# A minibinder against glutaredoxin 2 from Nevskiaceae

The binder covers a patch of Nevskiaceae glutaredoxin 2 where helices, a short strand and nearby loops meet. Leucine and phenylalanine side chains lie there among charged residues and accessible backbone groups. All structures and effects on binding described here come from computation, and none has been measured at the bench.

Target sequence: MRLRLIGRPGCHLCEELLEALLAGFPNQAWTIEQVDVDSREDWQRRYGLKIPVLLDDDGSVVCATFFDAEALRDWLAQQGRRSAPAA

Starting binder, 90 residues: QLNGYLEEEVEHEGGIVYIALFKQSPSSKNEFVLRIVSKDKTIPGEKFAELILEKDPNVSPRYADDYDVVVPLKKKDALDSFEYIKKELQ

Predicted starting complex, target first:
């Protein structure tokens, strides 16, 4: 499963969100790209006051600021439906 | 104006403070975040935490850093808390 964590160096909440994600879903194989919100002006405008922001591979927001286990479970269920093999 | 959240910039005691209110996730119906930031680092986050606790002693302010305070809120309290902080900081 691929996610992008938009944050900032030294962000305590960014570290906590990542830790909670890994602890809450320990059997899920994650690929998590950590990026700096300040590396792009459009990210600063869109996400700067919401960081940490967890985005899916399509760029849609999964959750912001705090880890949200229900949002993650809902997102994983949605991914399972999109990934289901054609029968 | 509202691209899924509220945001205000205010001047308080010679510093610049940003106040934002937004849903915790796109599917959230009841979970909001109030964020109060002294981006120029002139006003300590303790001031923001004190103000919100004065309004509602039952909230749990968290620090993203010493100048950046986040408050998880329920929908029923979200707008009132945003307006209160905006008013108190001017």
């Amino acid at each position: 499963m691929r996610l992008r964590l938009i944050g900032r160096p030294g962000c305590h909440l960014c570290e906590e969100l990542l830790e909670a994600l890994l602890a809450g879903f320990p059997n899920q194989a994650w690929t998590i790209e950590q990026v700096d919100v300040d590396s792009r002006e459009d990210w600063q405008r869109r996400y700067g006051l919401k960081i940490p922001v967890l985005l899916d591979d399509d760029g849609s927001v999964v959750c912001a600021t705090f880890f949200d286990a229900e949002a993650l479970r809902d997102w994983l269920a949605q991914q399972g439906r999109r990934s289901a093999p054609a029968a | 104006q509202l691209n899924g959240y509220l945001e205000e910039e205010v001047e308080h005691e010679g510093g610049i403070v940003y106040i934002a209110l937004f849903k915790q996730s796109p599917s959230s119906k009841n979970e909001f975040v109030l964020r109060i930031v002294s981006k120029d680092k002139t006003i300590p986050g303790e001031k923001f935490a004190e103000l919100i606790l004065e309004k509602d002693p039952n909230v749990s302010p968290r620090y993203a850093d010493d100048y950046d305070v986040v408050v998880p809120l329920k929908k029923k309290d979200a707008l009132d808390s945003f307006e209160y902080i905006k008013k108190e900081l001017q």

Each mutant is compared with the parent sequence, meaning the best design up to that point.

## Leucine in place of Ser25, phenylalanine in place of Arg35

The binder's loop residue Ser25 rests on target Cys63. Arg35, in strand 3, lies against target Leu49 and Ile51 and hydrogen-bonds to the Ile51 backbone. The mutant ranks far worse and is set aside. It has no reliably modelled placement on the target. Phenylalanine cannot supply arginine's hydrogen bond, a plausible cause, though the two replacements are not separated.

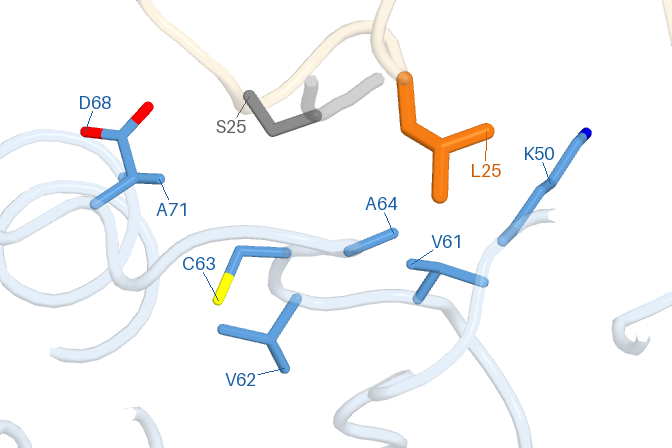
Leucine (orange) in place of Ser25 (gray), with target residues in blue, including Val61, Cys63 and Ala64. Only one of the repeated predictions is pictured each time, with dashes for its possible hydrogen bonds; the description keeps to bonds found in a majority of the models.

## Glutamine in place of Phe22, alanine in place of Arg62

Phe22, in binder strand 2, contacts target Lys50 and Thr65. Arg62, in strand 4, touches target Leu13 and Phe66 and forms a salt bridge with Glu16. Together the replacements are predicted to impair binding, and the parent sequence stays. The complex is too uncertain to read, but lost aromatic packing or lost charge pairing could each contribute.

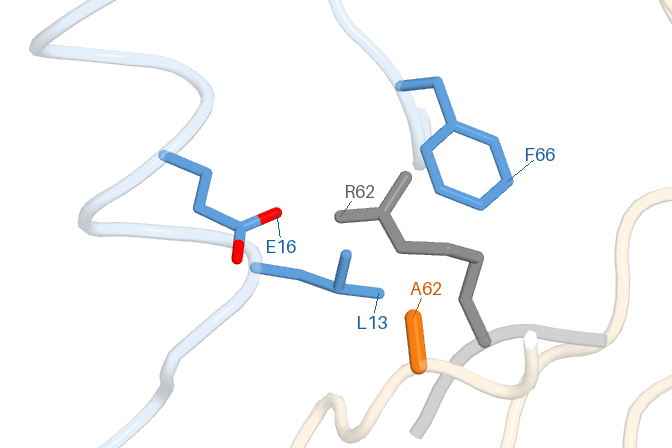
Alanine in place of Arg62, with target Leu13, Glu16 and Phe66.

## Tryptophan in place of Ser25

Here the binder's serine beside target Cys63 changes alone. The modelled interaction gets stronger, and this mutant becomes the parent sequence. Trp25 meets target Val61 and makes a backbone hydrogen bond with target Ala64, while binder Pro26 reaches target Ala71. Binder Gln24 gives up target Ala64 and Phe66, and binder Tyr18 leaves target Leu49. The loop may sit more favorably overall.

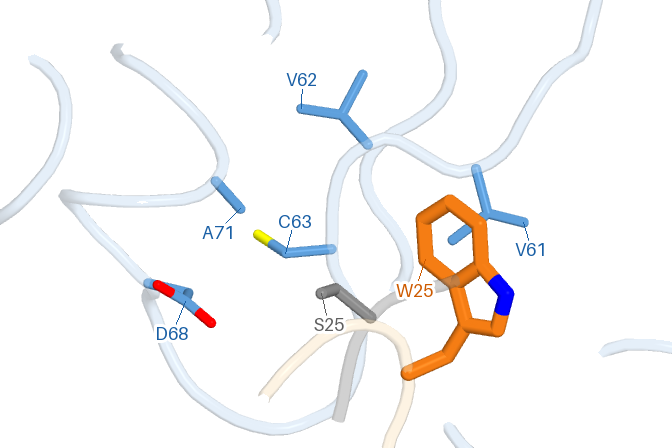
Tryptophan in place of Ser25, with target Val61, Cys63 and Ala71.

## Valine in place of Trp25, alanine in place of Val70

Binder Trp25 engages target Val61 and Ala64, and Val70, in strand 5, lies against target Leu13 and Phe66. This pair is predicted to boost binding greatly, and both replacements are carried forward. Val25 keeps tryptophan's contacts, so these apparently need no large ring. Ala70 retains only Phe66, and binder Val33 gains target Thr65. Smaller side chains may let the sheet settle closer, but neither can be credited alone.

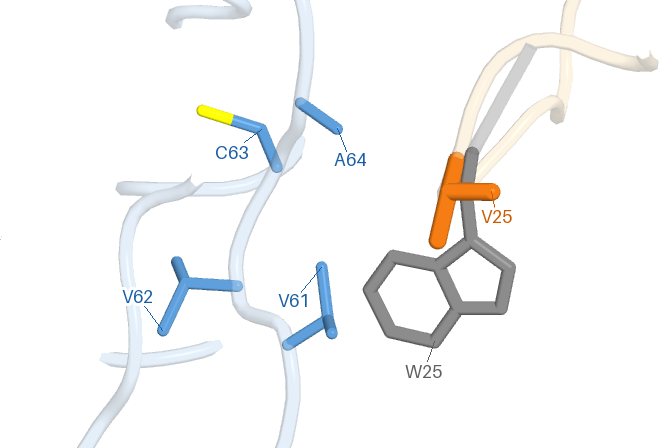
Valine in place of Trp25, with target Val61 through Ala64.

## Lysine in place of Glu31

Glu31, in binder strand 3, has no lasting contact with the target. The mutant ranks far better and takes over as the parent sequence. Lys31 lies along target Asp68 and forms salt bridges with it and with target Glu70, probably turning repulsion into attraction. The binder loop adjusts too: Gln24 hydrogen-bonds to the backbone of target Ala64 and Phe66, Val25 releases target Val61 and Ala64, and Pro26 leaves target Cys63.

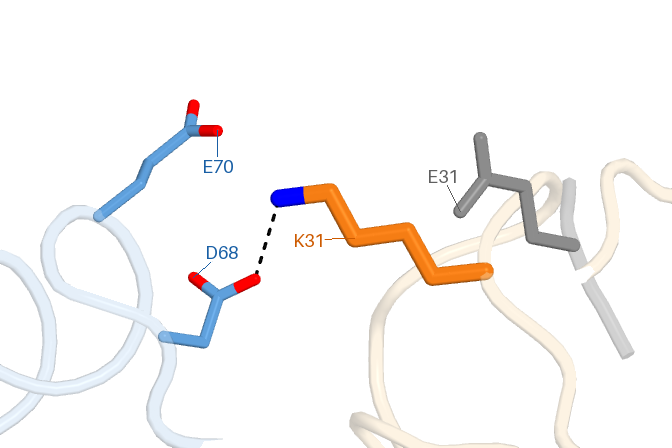
Lysine in place of Glu31, with target Asp68 and Glu70.

## Alanine in place of Pro26

The binder's loop proline sits against target Val61. With alanine the design is predicted to bind far worse, so proline stays. Ala26 touches target Ala71 and binder Ser28 bonds to target Glu70, but binder Gln24 loses its hydrogen bonds to the target backbone. Proline's rigid ring likely holds the loop in a shape that supports them.

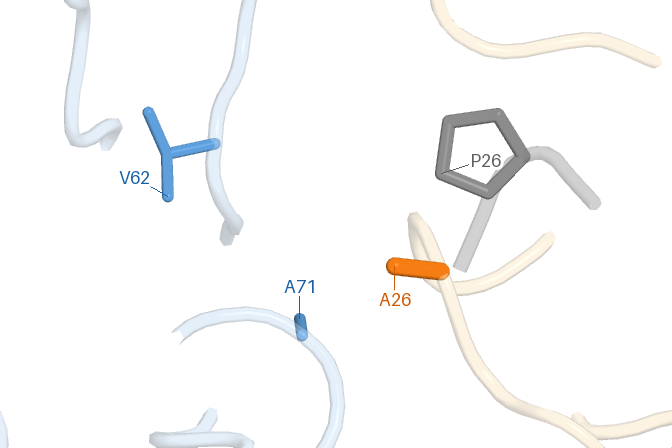
Alanine in place of Pro26, with target Val62 and Ala71 and the old binder overlaid on the new pose.

## Arginine in place of Lys31

Binder Lys31 pairs with target Asp68 and Glu70. Predicted binding is essentially unchanged, and lysine is retained. Arg31 keeps the salt bridges, and binder Gln24 adds a hydrogen bond to Asp68. Positive charge seems to matter more than the group carrying it.

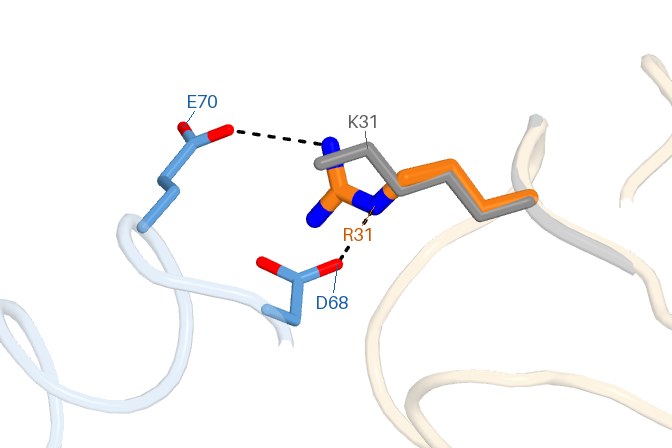
Arginine in place of Lys31, with target Asp68 and Glu70.

## Valine in place of Gln24

Gln24, in the binder loop, bonds to the backbone of target Ala64 and Phe66 and also leans on Phe66. The replacement is predicted to diminish binding and is dropped. Val24 only grazes target Ala64. Its short, nonpolar side chain probably cannot match glutamine's reach or hydrogen bonding.

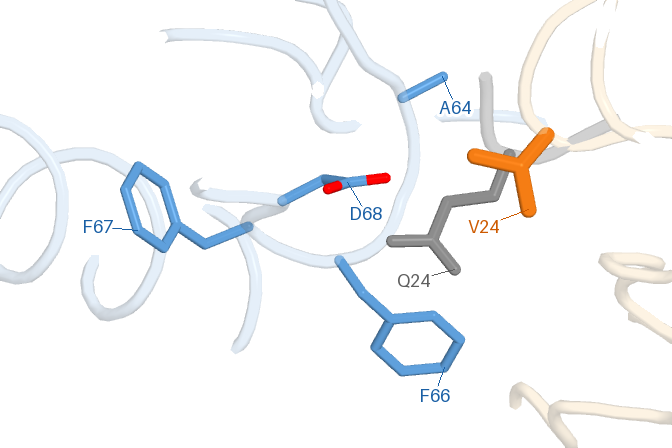
Valine in place of Gln24, with target Ala64, Phe66, Phe67 and Asp68.

## Serine in place of Val71

Val71, in binder strand 5, makes only glancing contact with target Phe66. The mutant ranks about level, leaving the parent sequence in place. Serine is just as peripheral, which may explain the tolerance.

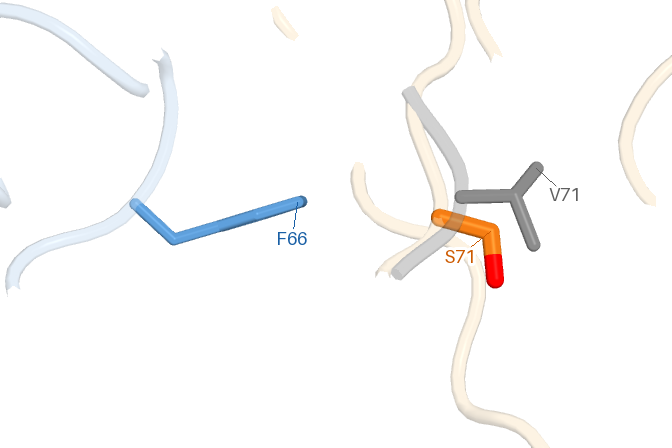
Serine in place of Val71, with target Phe66.

## Alanine in place of Arg35

Binder Arg35 now rests on target Leu49 and hydrogen-bonds to Thr65 and to the backbone of Leu49 and Ile51. The modelled interaction gets much weaker, and arginine is kept. No dependable bound arrangement emerges. A methyl group cannot make those bonds, suggesting that arginine serves as an anchor.

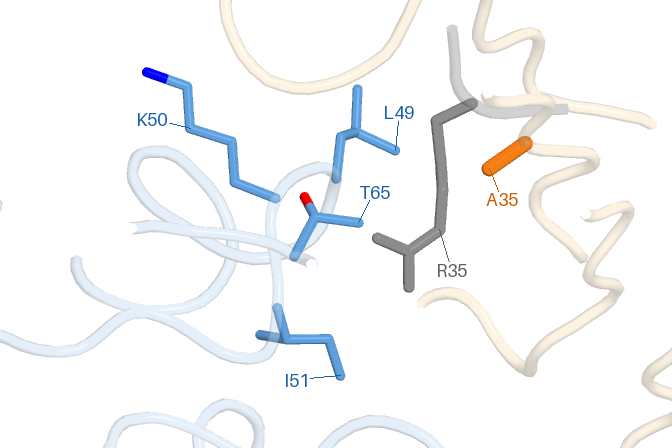
Alanine in place of Arg35, with target Leu49, Lys50, Ile51 and Thr65.

## Tryptophan in place of Pro26

In the parent sequence, Pro26 contacts target Val61. This mutant ranks worse and is not kept. Despite its size, Trp26 merely brushes target Val61 and Val62, although binder Phe22 gains target Ala64. The loop likely gives up proline's constraint for little packing in return.

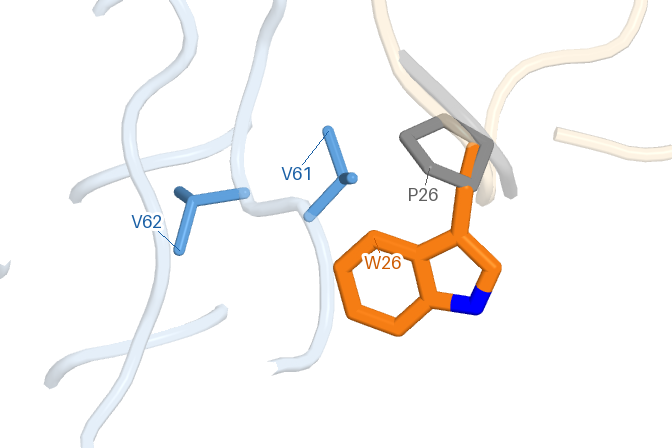
Tryptophan in place of Pro26, with target Val61 and Val62.

## Phenylalanine in place of Ala20, histidine in place of Val33

Ala20, in binder strand 2, touches target Leu49, while Val33, in strand 3, covers target Thr65 and Phe66. The combination is predicted to impair binding severely and is discarded. His33 keeps valine's contacts and adds hydrogen bonds to target Thr65 and the target Ala64 backbone. However, Phe20 hardly meets Leu49, binder Glu7 and Phe22 lose that leucine, and binder Tyr5 loses target Lys50. Bulk from either replacement may lift the sheet away.

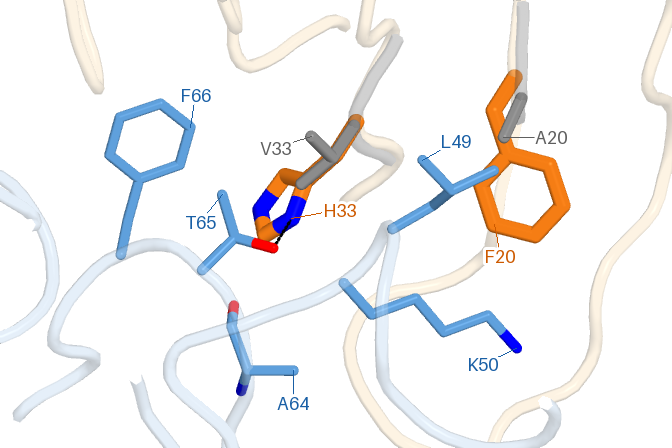
Histidine in place of Val33 and phenylalanine in place of Ala20, with target Leu49, Lys50, Ala64, Thr65 and Phe66.

## Methionine in place of Val25

Binder Val25 now lies against target Asp68 and Ala71. The mutant is predicted to bind worse, so valine remains. Met25 contacts target Cys63 and Ala71, while binder Lys31 loses its packing on Asp68 and its salt bridge to target Glu70. The flexible side chain may disturb this neighboring charge pairing.

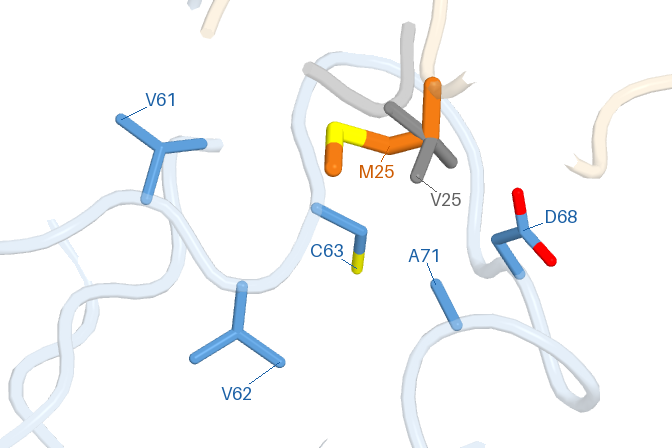
Methionine in place of Val25, with target Cys63, Asp68 and Ala71.

## Arginine in place of Lys23, glutamate in place of Arg35

Lys23, in binder strand 2, scarcely reaches target Ala64, whereas binder Arg35 bonds to target Leu49, Ile51 and Thr65. The modelled interaction gets far weaker, and neither replacement is kept. Arg23 stays marginal, and Glu35 touches Leu49 without the hydrogen bonds. Glutamate is the likelier cause, since it cannot donate to backbone carbonyls and alanine here also ranks far worse.

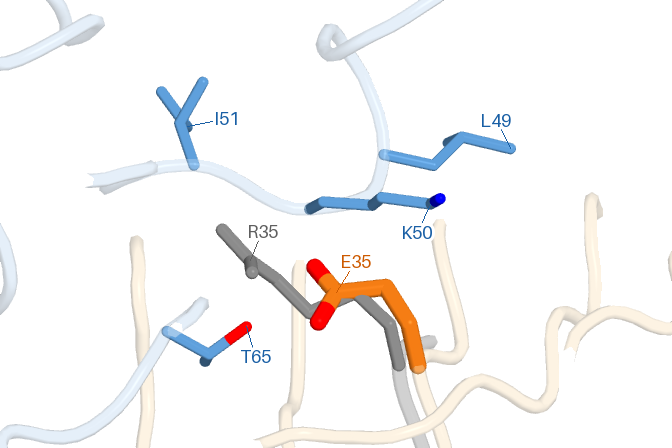
Glutamate in place of Arg35, with target Leu49, Lys50, Ile51 and Thr65.

## Lysine in place of Arg62, valine in place of Tyr63

In binder strand 4, Arg62 contacts target Leu13, Phe66 and Glu16, and Tyr63 skims target His12 and Leu13. The ranking hardly moves, and the parent sequence stands. Lys62 preserves the packing and the salt bridge, while Val63 makes no persistent contact. Either long, positive side chain appears to serve at position 62.

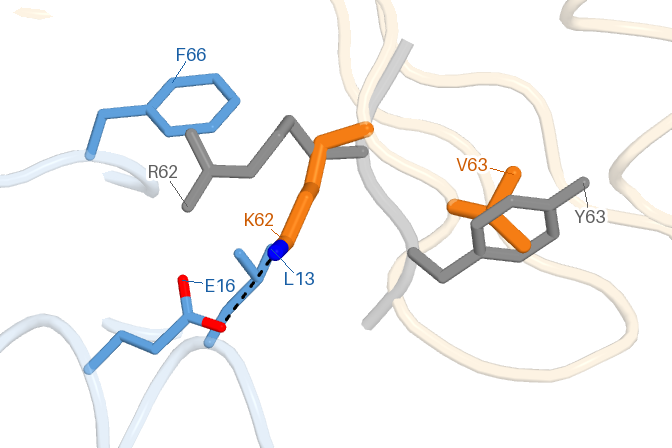
Lysine in place of Arg62 and valine in place of Tyr63, with target Leu13, Glu16 and Phe66.

## Glutamate in place of Phe22

Binder Phe22 lies across target Leu49 and Lys50. Glutamate is predicted to diminish binding sharply and is not adopted. It forms a salt bridge with Lys50 but leaves Leu49. Binder Tyr5 also loses Lys50, and binder Arg35 loses its bond to the Leu49 backbone. A charge pair apparently cannot make up for the ring's nonpolar packing.

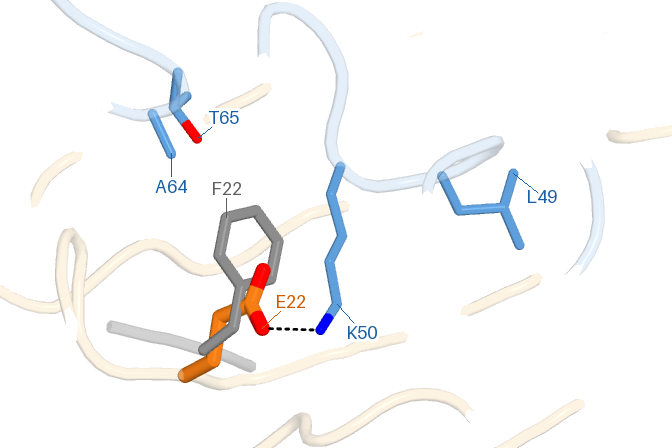
Glutamate in place of Phe22, with target Leu49, Lys50, Ala64 and Thr65.

## Valine, lysine and alanine in place of Ser25, Glu31 and Val70

The best design overall carries these three replacements. It ranks far better than the start, and its interface is modelled with confidence.

Final sequence: QLNGYLEEEVEHEGGIVYIALFKQVPSSKNKFVLRIVSKDKTIPGEKFAELILEKDPNVSPRYADDYDVAVPLKKKDALDSFEYIKKELQ

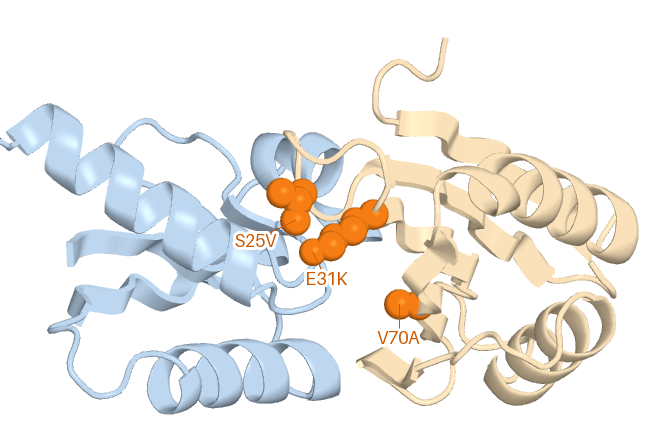
The final complex, with the target pale blue, the binder pale orange and side chains that differ from the start as orange spheres.

## What the target wants from a binder

The predictions favor arginine at binder position 35, donating hydrogen bonds around target Leu49, Ile51 and Thr65. They also favor lysine or arginine at 31, facing target Asp68 and Glu70, and at 62, facing target Glu16. Phenylalanine suits position 22, over target Leu49 and Lys50.

In the binder loop, the preferred set is hydrogen-bonding Gln24, compact Val25 and rigid Pro26. Small nonpolar residues at 20, 33 and 70 appear to suit the surface around target Leu49 and Phe66, although that evidence comes from paired replacements. Binder positions 63 and 71 tolerate the changes tried.

The predictions argue against acidic residues at 22, 31 or 35, against replacing the loop proline, and against enlarging 20 and 33 together. A new salt bridge or hydrogen bond is not expected to help when it costs the surrounding packing.